How can a small helical protein fit a surface that mixes charged side chains, aromatic rings and polar groups across several strands and loops? That is the problem this site on the ribonuclease mitogillin, from Aspergillus fumigatus, poses for a 90-residue minibinder. Every verdict on binding here, like every structure, comes from a prediction of the interface rather than a measurement.

Target sequence: ATWTCINQQLNPKTNKWEDKRLLYSQAKAESNSHHAPLSDGKTGSSYPHWFTNGYDGNGKLIKGRTPIKFGKADCDRPPKHSQNGMGKDDHYLLEFPTFPDGHDYKFDSKKPKEDPGPARVIYTYPNKVFCGIVAHQRGNQGDLRLCSH

Starting binder: LFRRYRRLSPEQRRRLRRLLRRIRRLEQQYQQQQQQQQQRQGAGGNADYYEQLFQQAQRASGAEQRRLFRELMEVLAGDGYYDDLADILQ

Backbone model:
């Protein structure tokens, strides 16, 4: 499947936010997640790491937050994320960069860290069930939105 | 990452403050563009909330201060600022 993400970037020449339409392959995003180490922020880039989706580590919704709904039970259930994130009963979402060309993000780079771009593949710890592709609404940081497919 | 944080250094606090100012500036710029194109979409946003948490943490001390900065960092990470926090904390 092809996923369409709308990401607004600030044009430095006009000082205006402009829409960019970015197309991602689900198969390539799933490949990115399968190649990613099973890690919660312990790599040189800090990717992959826990995607909280508005919950705390005990699965309680943080006040004022609205979780993204992926439409799969394994993806939409409240998380259990122990302090170290690698507990035997832990289950939660991971985020990892994904790109239109499908290359694997260089997760262990840190000087310099590869630019992760605006989009992330979201999948489960520990079983790596694909949940979806999200992207920052604006720039490469801040509010993440589920892309369409 | 920040769940094991014990204490922010003065430099880490300054970098966090700069991040919050950048977030506010970008939100304001976007809101100004929306006003020029159409009716104002809304007042305030997440920047005000982050600022309130920061100021509460600044006024607190000891374990309460550490807890409030951790809460702010958890909220920021969940709101898509994980990379910025990782850079600050390294």
């Amino acid at each position: 499947a092809t996923w369409t993400c709308i990401n607004q970037q600030l044009n430095p020449k006009t000082n205006k936010w402009e829409d960019k339409r970015l197309l991602y392959s689900q198969a390539k995003a799933e490949s990115n997640s399968h190649h990613a180490p099973l890690s919660d922020g312990k790599t040189g880039s800090s990717y992959p790491h826990w995607f909280t989706n508005g919950y705390d580590g005990n699965g309680k919704l943080i006040k004022g937050r609205t979780p993204i709904k992926f439409g799969k039970a394994d993806c939409d259930r409240p998380p259990k994320h122990s302090q170290n994130g690698m507990g035997k009963d832990d289950h939660y979402l991971l985020e990892f960069p994904t790109f239109p060309d499908g290359h694997d993000y260089k997760f262990d780079s840190k000087k310099p860290k590869e630019d992760p771009g605006p989009a992330r593949v979201i999948y489960t710890y520990p079983n790596k069930v694909f949940c979806g592709i999200v992207a920052h609404q604006r720039g490469n940081q801040g509010d993440l939105r589920l892309c369409s497919h | 990452l920040f769940r094991r944080y014990r204490r922010l250094s003065p430099e880490q606090r300054r970098r966090l403050r700069r991040l919050l100012r950048r977030i506010r500036r970008l939100e304001q710029q976007y809101q100004q563009q929306q006003q020029q194109q159409q009716q104002r979409q809304g007042a305030g946003g997440n920047a005000d909330y982050y600022e309130q948490l920061f100021q509460q943490a600044q006024r607190a001390s000891g374990a309460e201060q550490r807890r409030l900065f951790r809460e702010l960092m958890e909220v920021l990470a969940g709101d898509g600022y994980y990379d910025d926090l990782a850079d600050i904390l390294q």

Each design is made from and compared with the reference, the best binder so far. Replacements are always in the binder, and target residues are identified as such.

## Design 1

Problem: What does Tyr30Leu/Tyr82Gln, in helices 2 and 5, do to the starting binder?

Solution: The pair is predicted to be deleterious. In the reference, Tyr30 rests against target Trp17 and Arg138, and Tyr82 against target His49. The variant cannot be placed reliably; losing either ring may remove useful packing.

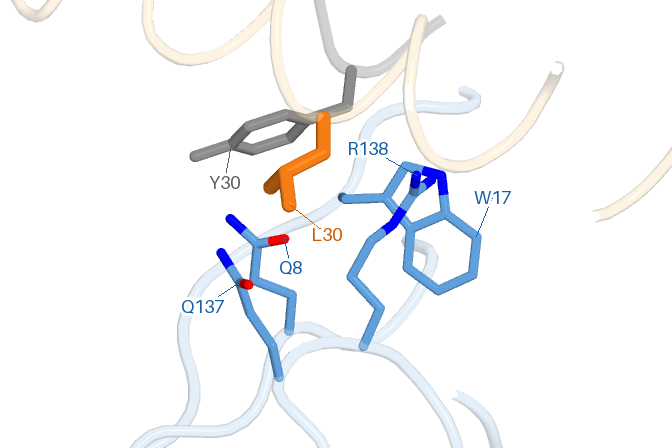
Tyr30Leu near target Trp17 and Arg138, with the old side chain gray, the new one orange and target residues blue. Only one of the repeated predictions is pictured each time, with dashes for its possible hydrogen bonds; a bond that most other predictions lack is treated as absent in the text.

## Design 2

Problem: How does Leu26Tyr/Gly78Asn/Asp79His, in helices 2 and 4, fare?

Solution: The predicted effect is neutral. Tyr26 adds target Leu10 to the existing contact with target Trp17, and Asn78 hydrogen-bonds to target Thr52 and Arg65. His79 lies against that arginine but gives up the aspartate's salt bridge. The binder shifts, and gains may offset losses.

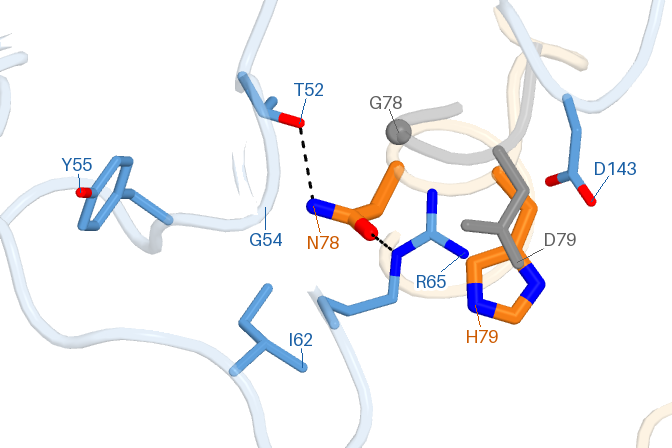
Gly78Asn/Asp79His with target Thr52, Ile62, Arg65 and Asp143.

## Design 3

Problem: What follows from Leu26Trp alone?

Solution: It is predicted to be neutral. Leucine touches target Trp17, while tryptophan also reaches target Arg138 and Gln141. However, binder Tyr30 loses its contact with target Trp17, so the larger ring may simply redistribute packing.

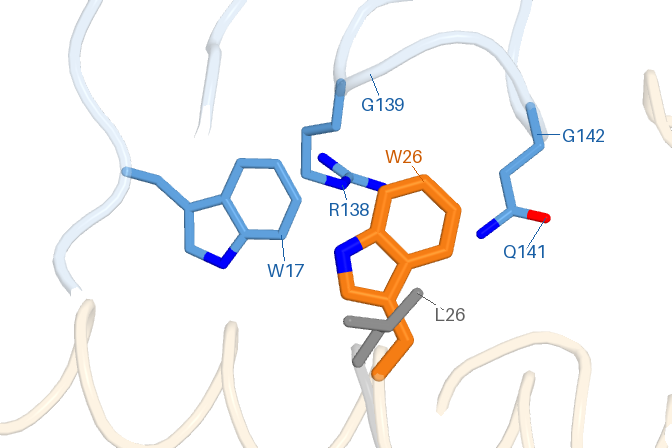
Leu26Trp beside target Trp17, Arg138 and Gln141.

## Design 4

Problem: What is the effect of Arg3Tyr/Gln29Trp/Tyr81Asp, in helices 1, 2 and 5?

Solution: This set is predicted to be strongly deleterious. In the reference, Arg3 hydrogen-bonds to target His81 and Ser82, Gln29 bonds to target Asn15, and Tyr81 covers target Gln141 and Gly142. Separate patches change at once and no dependable complex emerges, so the blame cannot be divided.

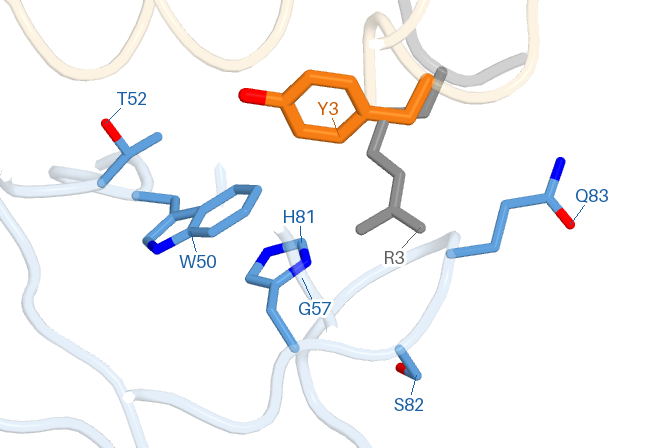
Arg3Tyr with target Trp50, His81 and Ser82.

## Design 5

Problem: How does Arg4Trp/Asp79Gln, in helices 1 and 4, compare?

Solution: The prediction is deleterious. Arg4 sits near the like-charged target Lys42, whereas Asp79 pairs with target Arg65. The new arrangement is uncertain, but losing the salt bridge may outweigh any relief from repulsion.

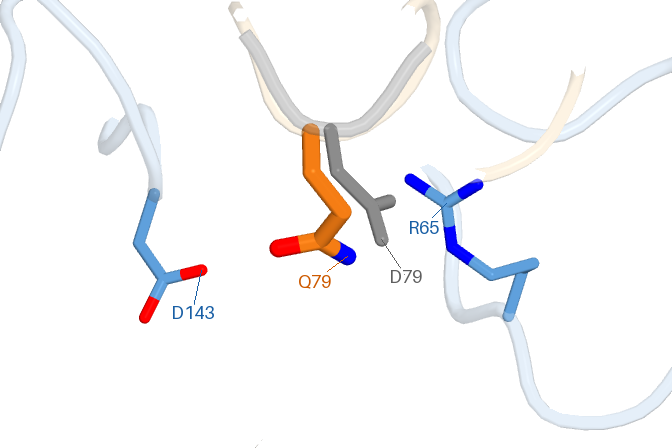
Asp79Gln near target Arg65 and Asp143.

## Design 6

Problem: What happens with Leu26Phe/Tyr50Glu, in helices 2 and 3?

Solution: Together they are predicted to be deleterious. Leu26 originally meets target Trp17, and Tyr50 only grazes target Arg65. The variant has no trustworthy placement. Other rings are tolerated at position 26, casting suspicion on Glu50, but the contacts do not explain the result.

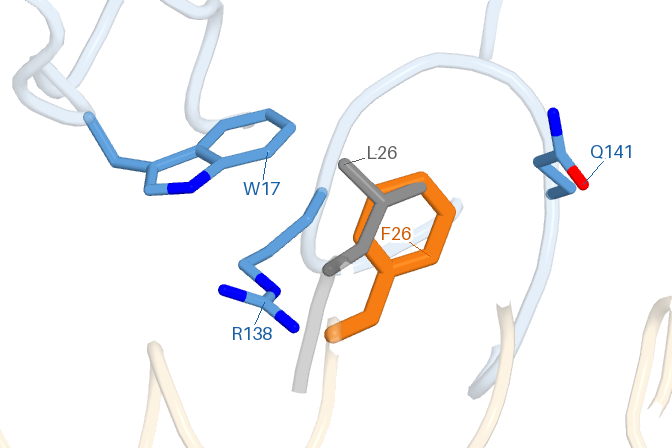
Leu26Phe with target Trp17, Arg138 and Gln141.

## Design 7

Problem: What does Asp79Lys do by itself?

Solution: The charge reversal is predicted to be strongly deleterious. It replaces the acidic partner of target Arg65 with a positive side chain, and the binder finds no convincing position. Attraction has probably become repulsion.

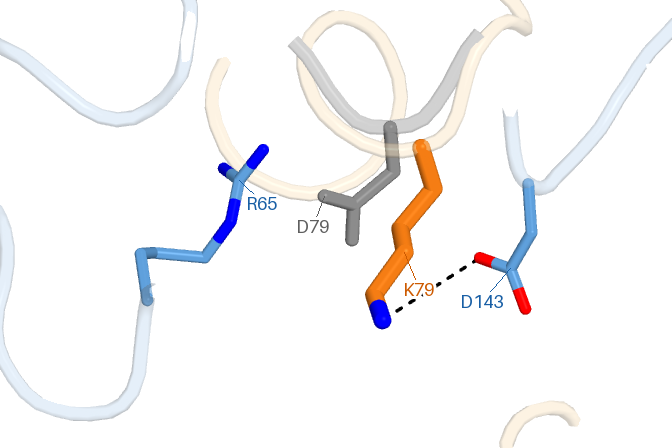
Asp79Lys with target Arg65 and Asp143.

## Design 8

Problem: How does Gln29Leu/Gln33Val/Asp83Tyr, in helices 2 and 5, turn out?

Solution: A strongly deleterious effect is predicted. The original glutamines hydrogen-bond to target Asn15 and the backbone of target Trp17, while Asp83 bonds to target Tyr47 and pairs with target Lys113. No reliable structure results, plausibly because aliphatic side chains cannot hydrogen-bond and tyrosine lacks the charge.

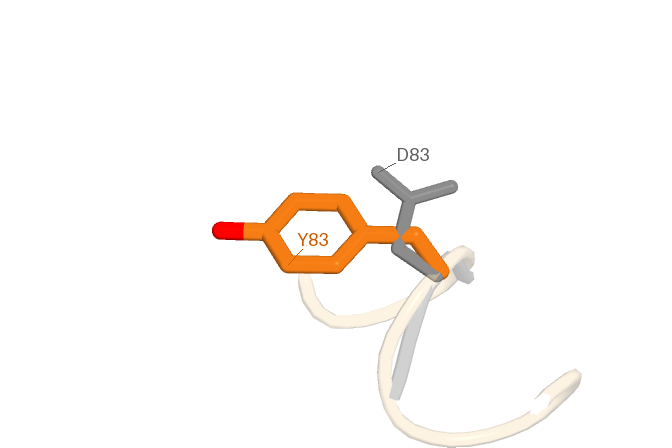
Asp83Tyr, with the old binder laid onto the new pose and no target residue close enough to draw.

## Design 9

Problem: What comes of Arg22Tyr/Asp79Tyr/Asp84Thr, in helices 2, 4 and 5?

Solution: The combination is predicted to be deleterious. Thr84 keeps a hydrogen bond to target Gln141, but position 22 loses its own. Tyr79 hydrogen-bonds to target Arg65 and lies against it, which may be a poor substitute for a salt bridge.

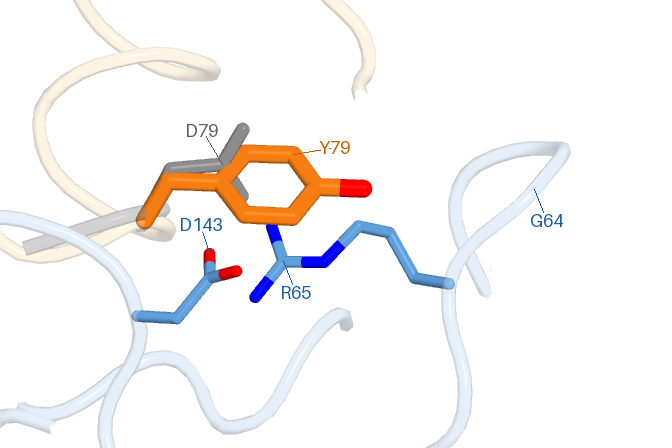
Asp79Tyr beside target Gly64, Arg65 and Asp143.

## Design 10

Problem: What is the result of Arg4Tyr/Asp84Ser?

Solution: The pair is predicted to be beneficial and becomes the reference. Tyr4 removes a positive charge near target Lys42 and settles against target Gln83 and Asn84. Ser84 preserves the hydrogen bond to target Gln141 and adds one involving the backbone, although binder Arg22 loses its bond there. Either replacement could supply the gain.

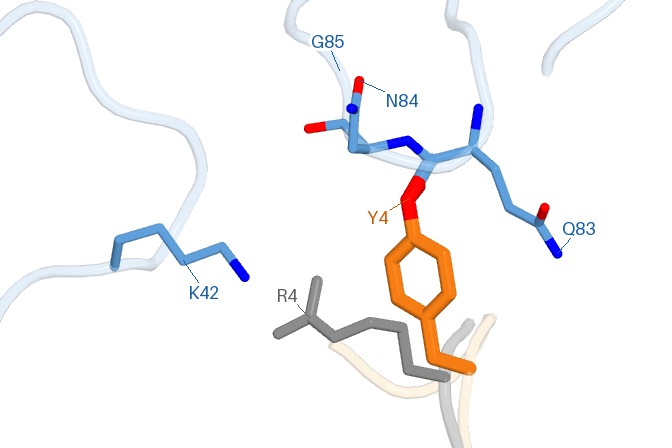
Arg4Tyr with target Lys42, Gln83 and Asn84.

## Design 11

Problem: How does Tyr4His/Tyr30Phe/Ser84Asp alter this reference?

Solution: The change is predicted to be neutral. His4 keeps the packing against target Gln83 and Asn84 and adds hydrogen bonds, while Asp84 scarcely reaches target Gln141. Phe30 retains target Arg138 and exchanges target Trp17 for Gln8. Other rings seem acceptable at positions 4 and 30 in this combination.

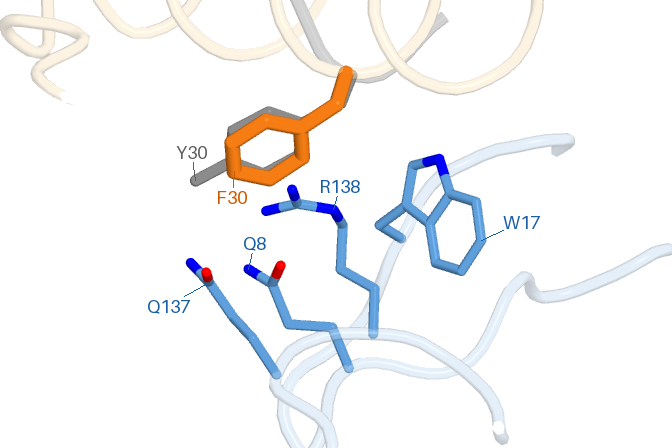
Tyr30Phe among target Gln8, Trp17 and Arg138.

## Design 12

Problem: What does Leu26Val/Tyr30His/Tyr82Leu do?

Solution: It is predicted to be deleterious. The binder shifts, and Leu82 contacts target Ser46 and Tyr47 as well as His49. Val26 and His30, however, both lose target Trp17, and Gln33 loses its bond to that residue's backbone. Smaller side chains may loosen helix 2 from this patch.

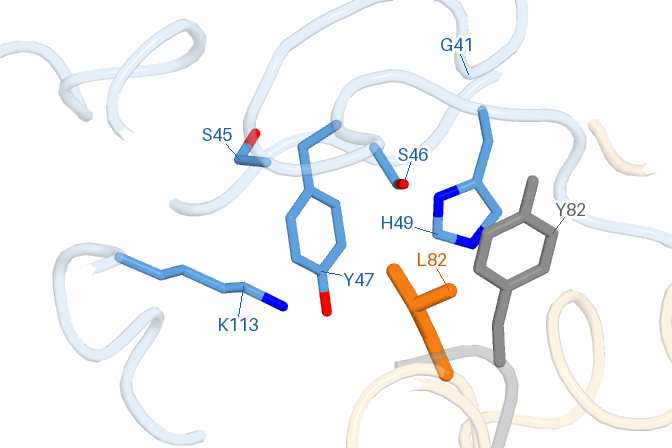
Tyr82Leu near target Ser46, Tyr47 and His49.

## Design 13

Problem: How does Leu19Phe/Asn46Arg/Asp83Glu, spanning helix 2, a loop and helix 5, fare?

Solution: Predicted to be beneficial, this design becomes the reference. Phe19 reaches target Gln141, where leucine has no lasting contact. Glu83 preserves the aspartate's interactions with target Tyr47 and Lys113, and neighbouring Tyr82 gains target Gly41 and Ser46. Arg46 approaches the like-charged target Arg65, so the added packing may outweigh some repulsion.

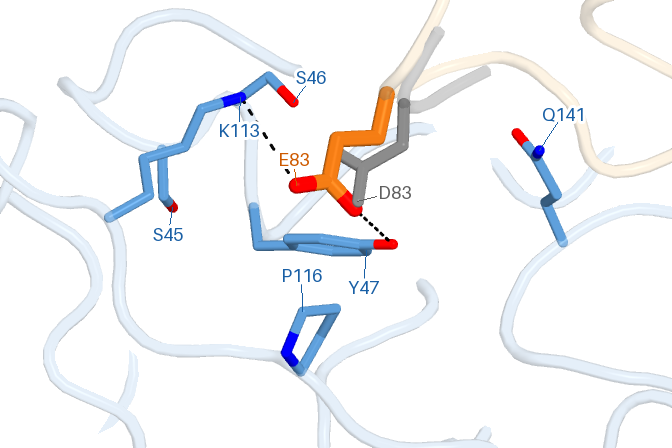
Asp83Glu with target Ser46, Tyr47 and Lys113.

## Design 14

Problem: What follows from Phe19Leu/Ala43Gln/Arg46Trp, the latter two in a loop?

Solution: The prediction is strongly deleterious. Trp46 lies against target Gly64 and Arg65, and Gln43 brushes target Gln137 and Arg138. Meanwhile, Leu19 loses target Gln141 and the unchanged Glu83 loses target Tyr47. The new loop contacts apparently cannot repay these losses.

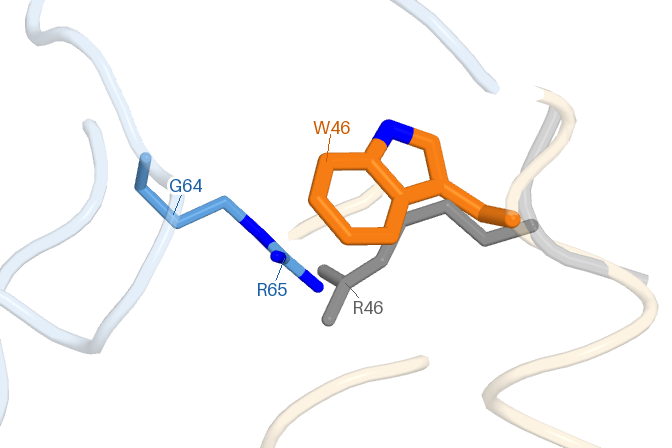
Arg46Trp beside target Gly64 and Arg65.

## Design 15

Problem: What is the effect of Arg3Met/Tyr4Leu/Gln33Phe?

Solution: These replacements are predicted to be deleterious. Met3 gives up the hydrogen bonds to target His81 and Ser82, and Leu4 the contact with target Gln83. Phe33 still meets target Lys16 and Trp17 but cannot bond to the backbone. Hydrophobic bulk seems an inadequate substitute for these polar groups.

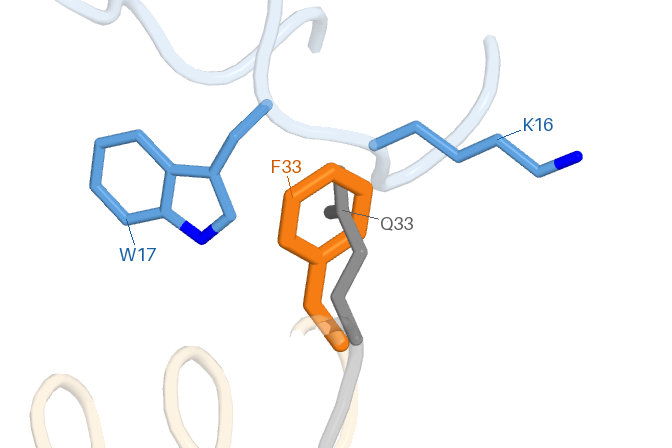
Gln33Phe with target Lys16 and Trp17.

## Design 16

Problem: What does Glu74Leu, in helix 4, do alone?

Solution: It is predicted to be slightly beneficial and is carried forward. Glutamate has no stable partner, whereas leucine nestles against target Trp50 and Asp56. A nonpolar side chain probably suits a ring and a neighbouring acid better. Packing lost at binder Leu26 and Tyr82 may limit the gain.

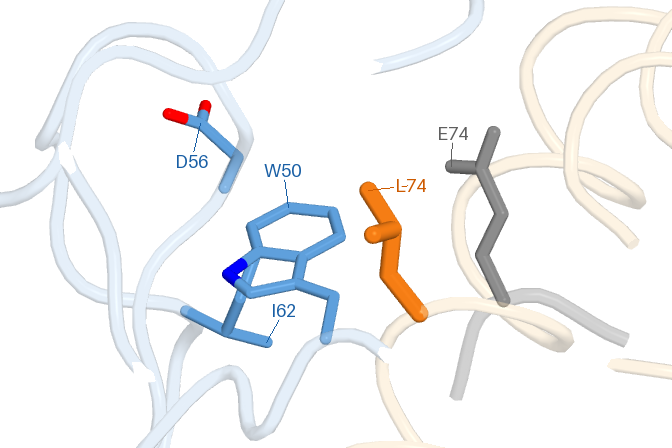
Glu74Leu near target Trp50, Asp56 and Ile62.

## Design 17

Problem: How does Glu71Phe, a helical turn away, compare?

Solution: A neutral effect is predicted, so the reference stands. Phenylalanine reaches target Ile62, where glutamate makes no consistent contact. Hydrogen bonds from Gln29 to target Asn15 and from Tyr30 to target Gln8 disappear, perhaps cancelling the added packing.

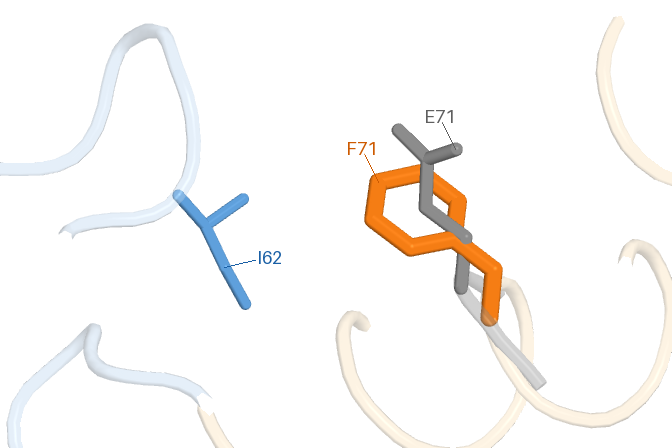
Glu71Phe beside target Ile62.

## Design 18

Problem: What happens with Arg46Thr/Gly78Gln/Gly80Gln?

Solution: The set is predicted to be strongly deleterious. In the reference, Arg46 lies near target Arg65, Gly78 skims target Thr52 and Arg65, and Gly80, between helices 4 and 5, bonds backbone to backbone with target Gly142. The variant's placement is unresolved. Since Asn78 is tolerated in design 2, crowding at position 80 is a plausible but unisolated cause.

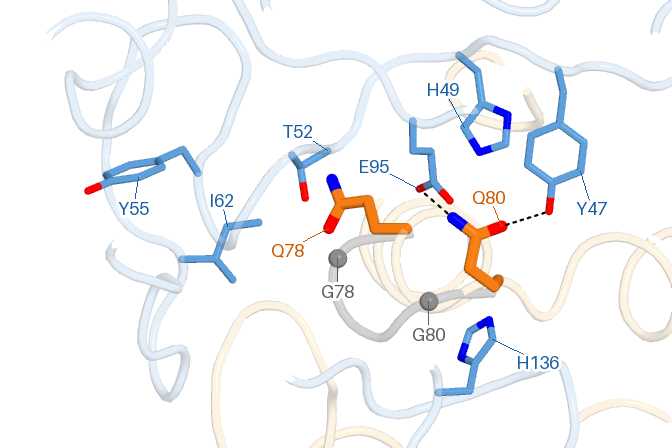
Gly78Gln/Gly80Gln with target Tyr47, His49, Thr52 and His136.

## What the target asks of a binder

The best binder is design 16, which carries Arg4Tyr/Leu19Phe/Asn46Arg/Glu74Leu/Asp83Glu/Asp84Ser. Together these are predicted to be strongly beneficial relative to the start, and the modelled interface is moderately confident.

Final binder: LFRYYRRLSPEQRRRLRRFLRRIRRLEQQYQQQQQQQQQRQGAGGRADYYEQLFQQAQRASGAEQRRLFRELMLVLAGDGYYESLADILQ

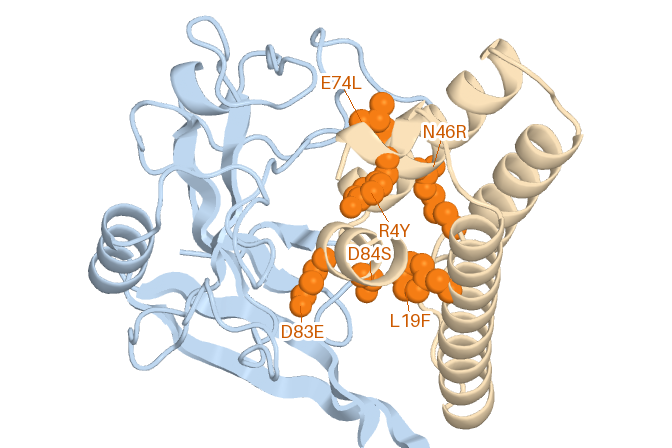
The final complex, with the target pale blue, the binder pale orange and side chains that differ from the start as orange spheres.

The predictions favor an interface centred on binder positions 79 to 84: aspartate at 79 facing target Arg65, glycine at 80 against the target backbone, tyrosines at 81 and 82, an acid at 83 for target Tyr47 and Lys113, and a small hydrogen-bonding residue at 84. Around target Asn15 and Trp17, they favor glutamines at 29 and 33, with tyrosine or phenylalanine at 30. Leucine at 74 helps slightly, while tyrosine at 4 and phenylalanine at 19 have support only in combinations.

The clearest thing to avoid is lysine at 79. Grouped replacements also argue against enlarging Gly80, shrinking positions 26 and 30, or replacing Arg3 and the glutamines at 29 and 33 with hydrophobic residues. Extra aromatic contact alone, at 26 or 71, brings no predicted gain in binding.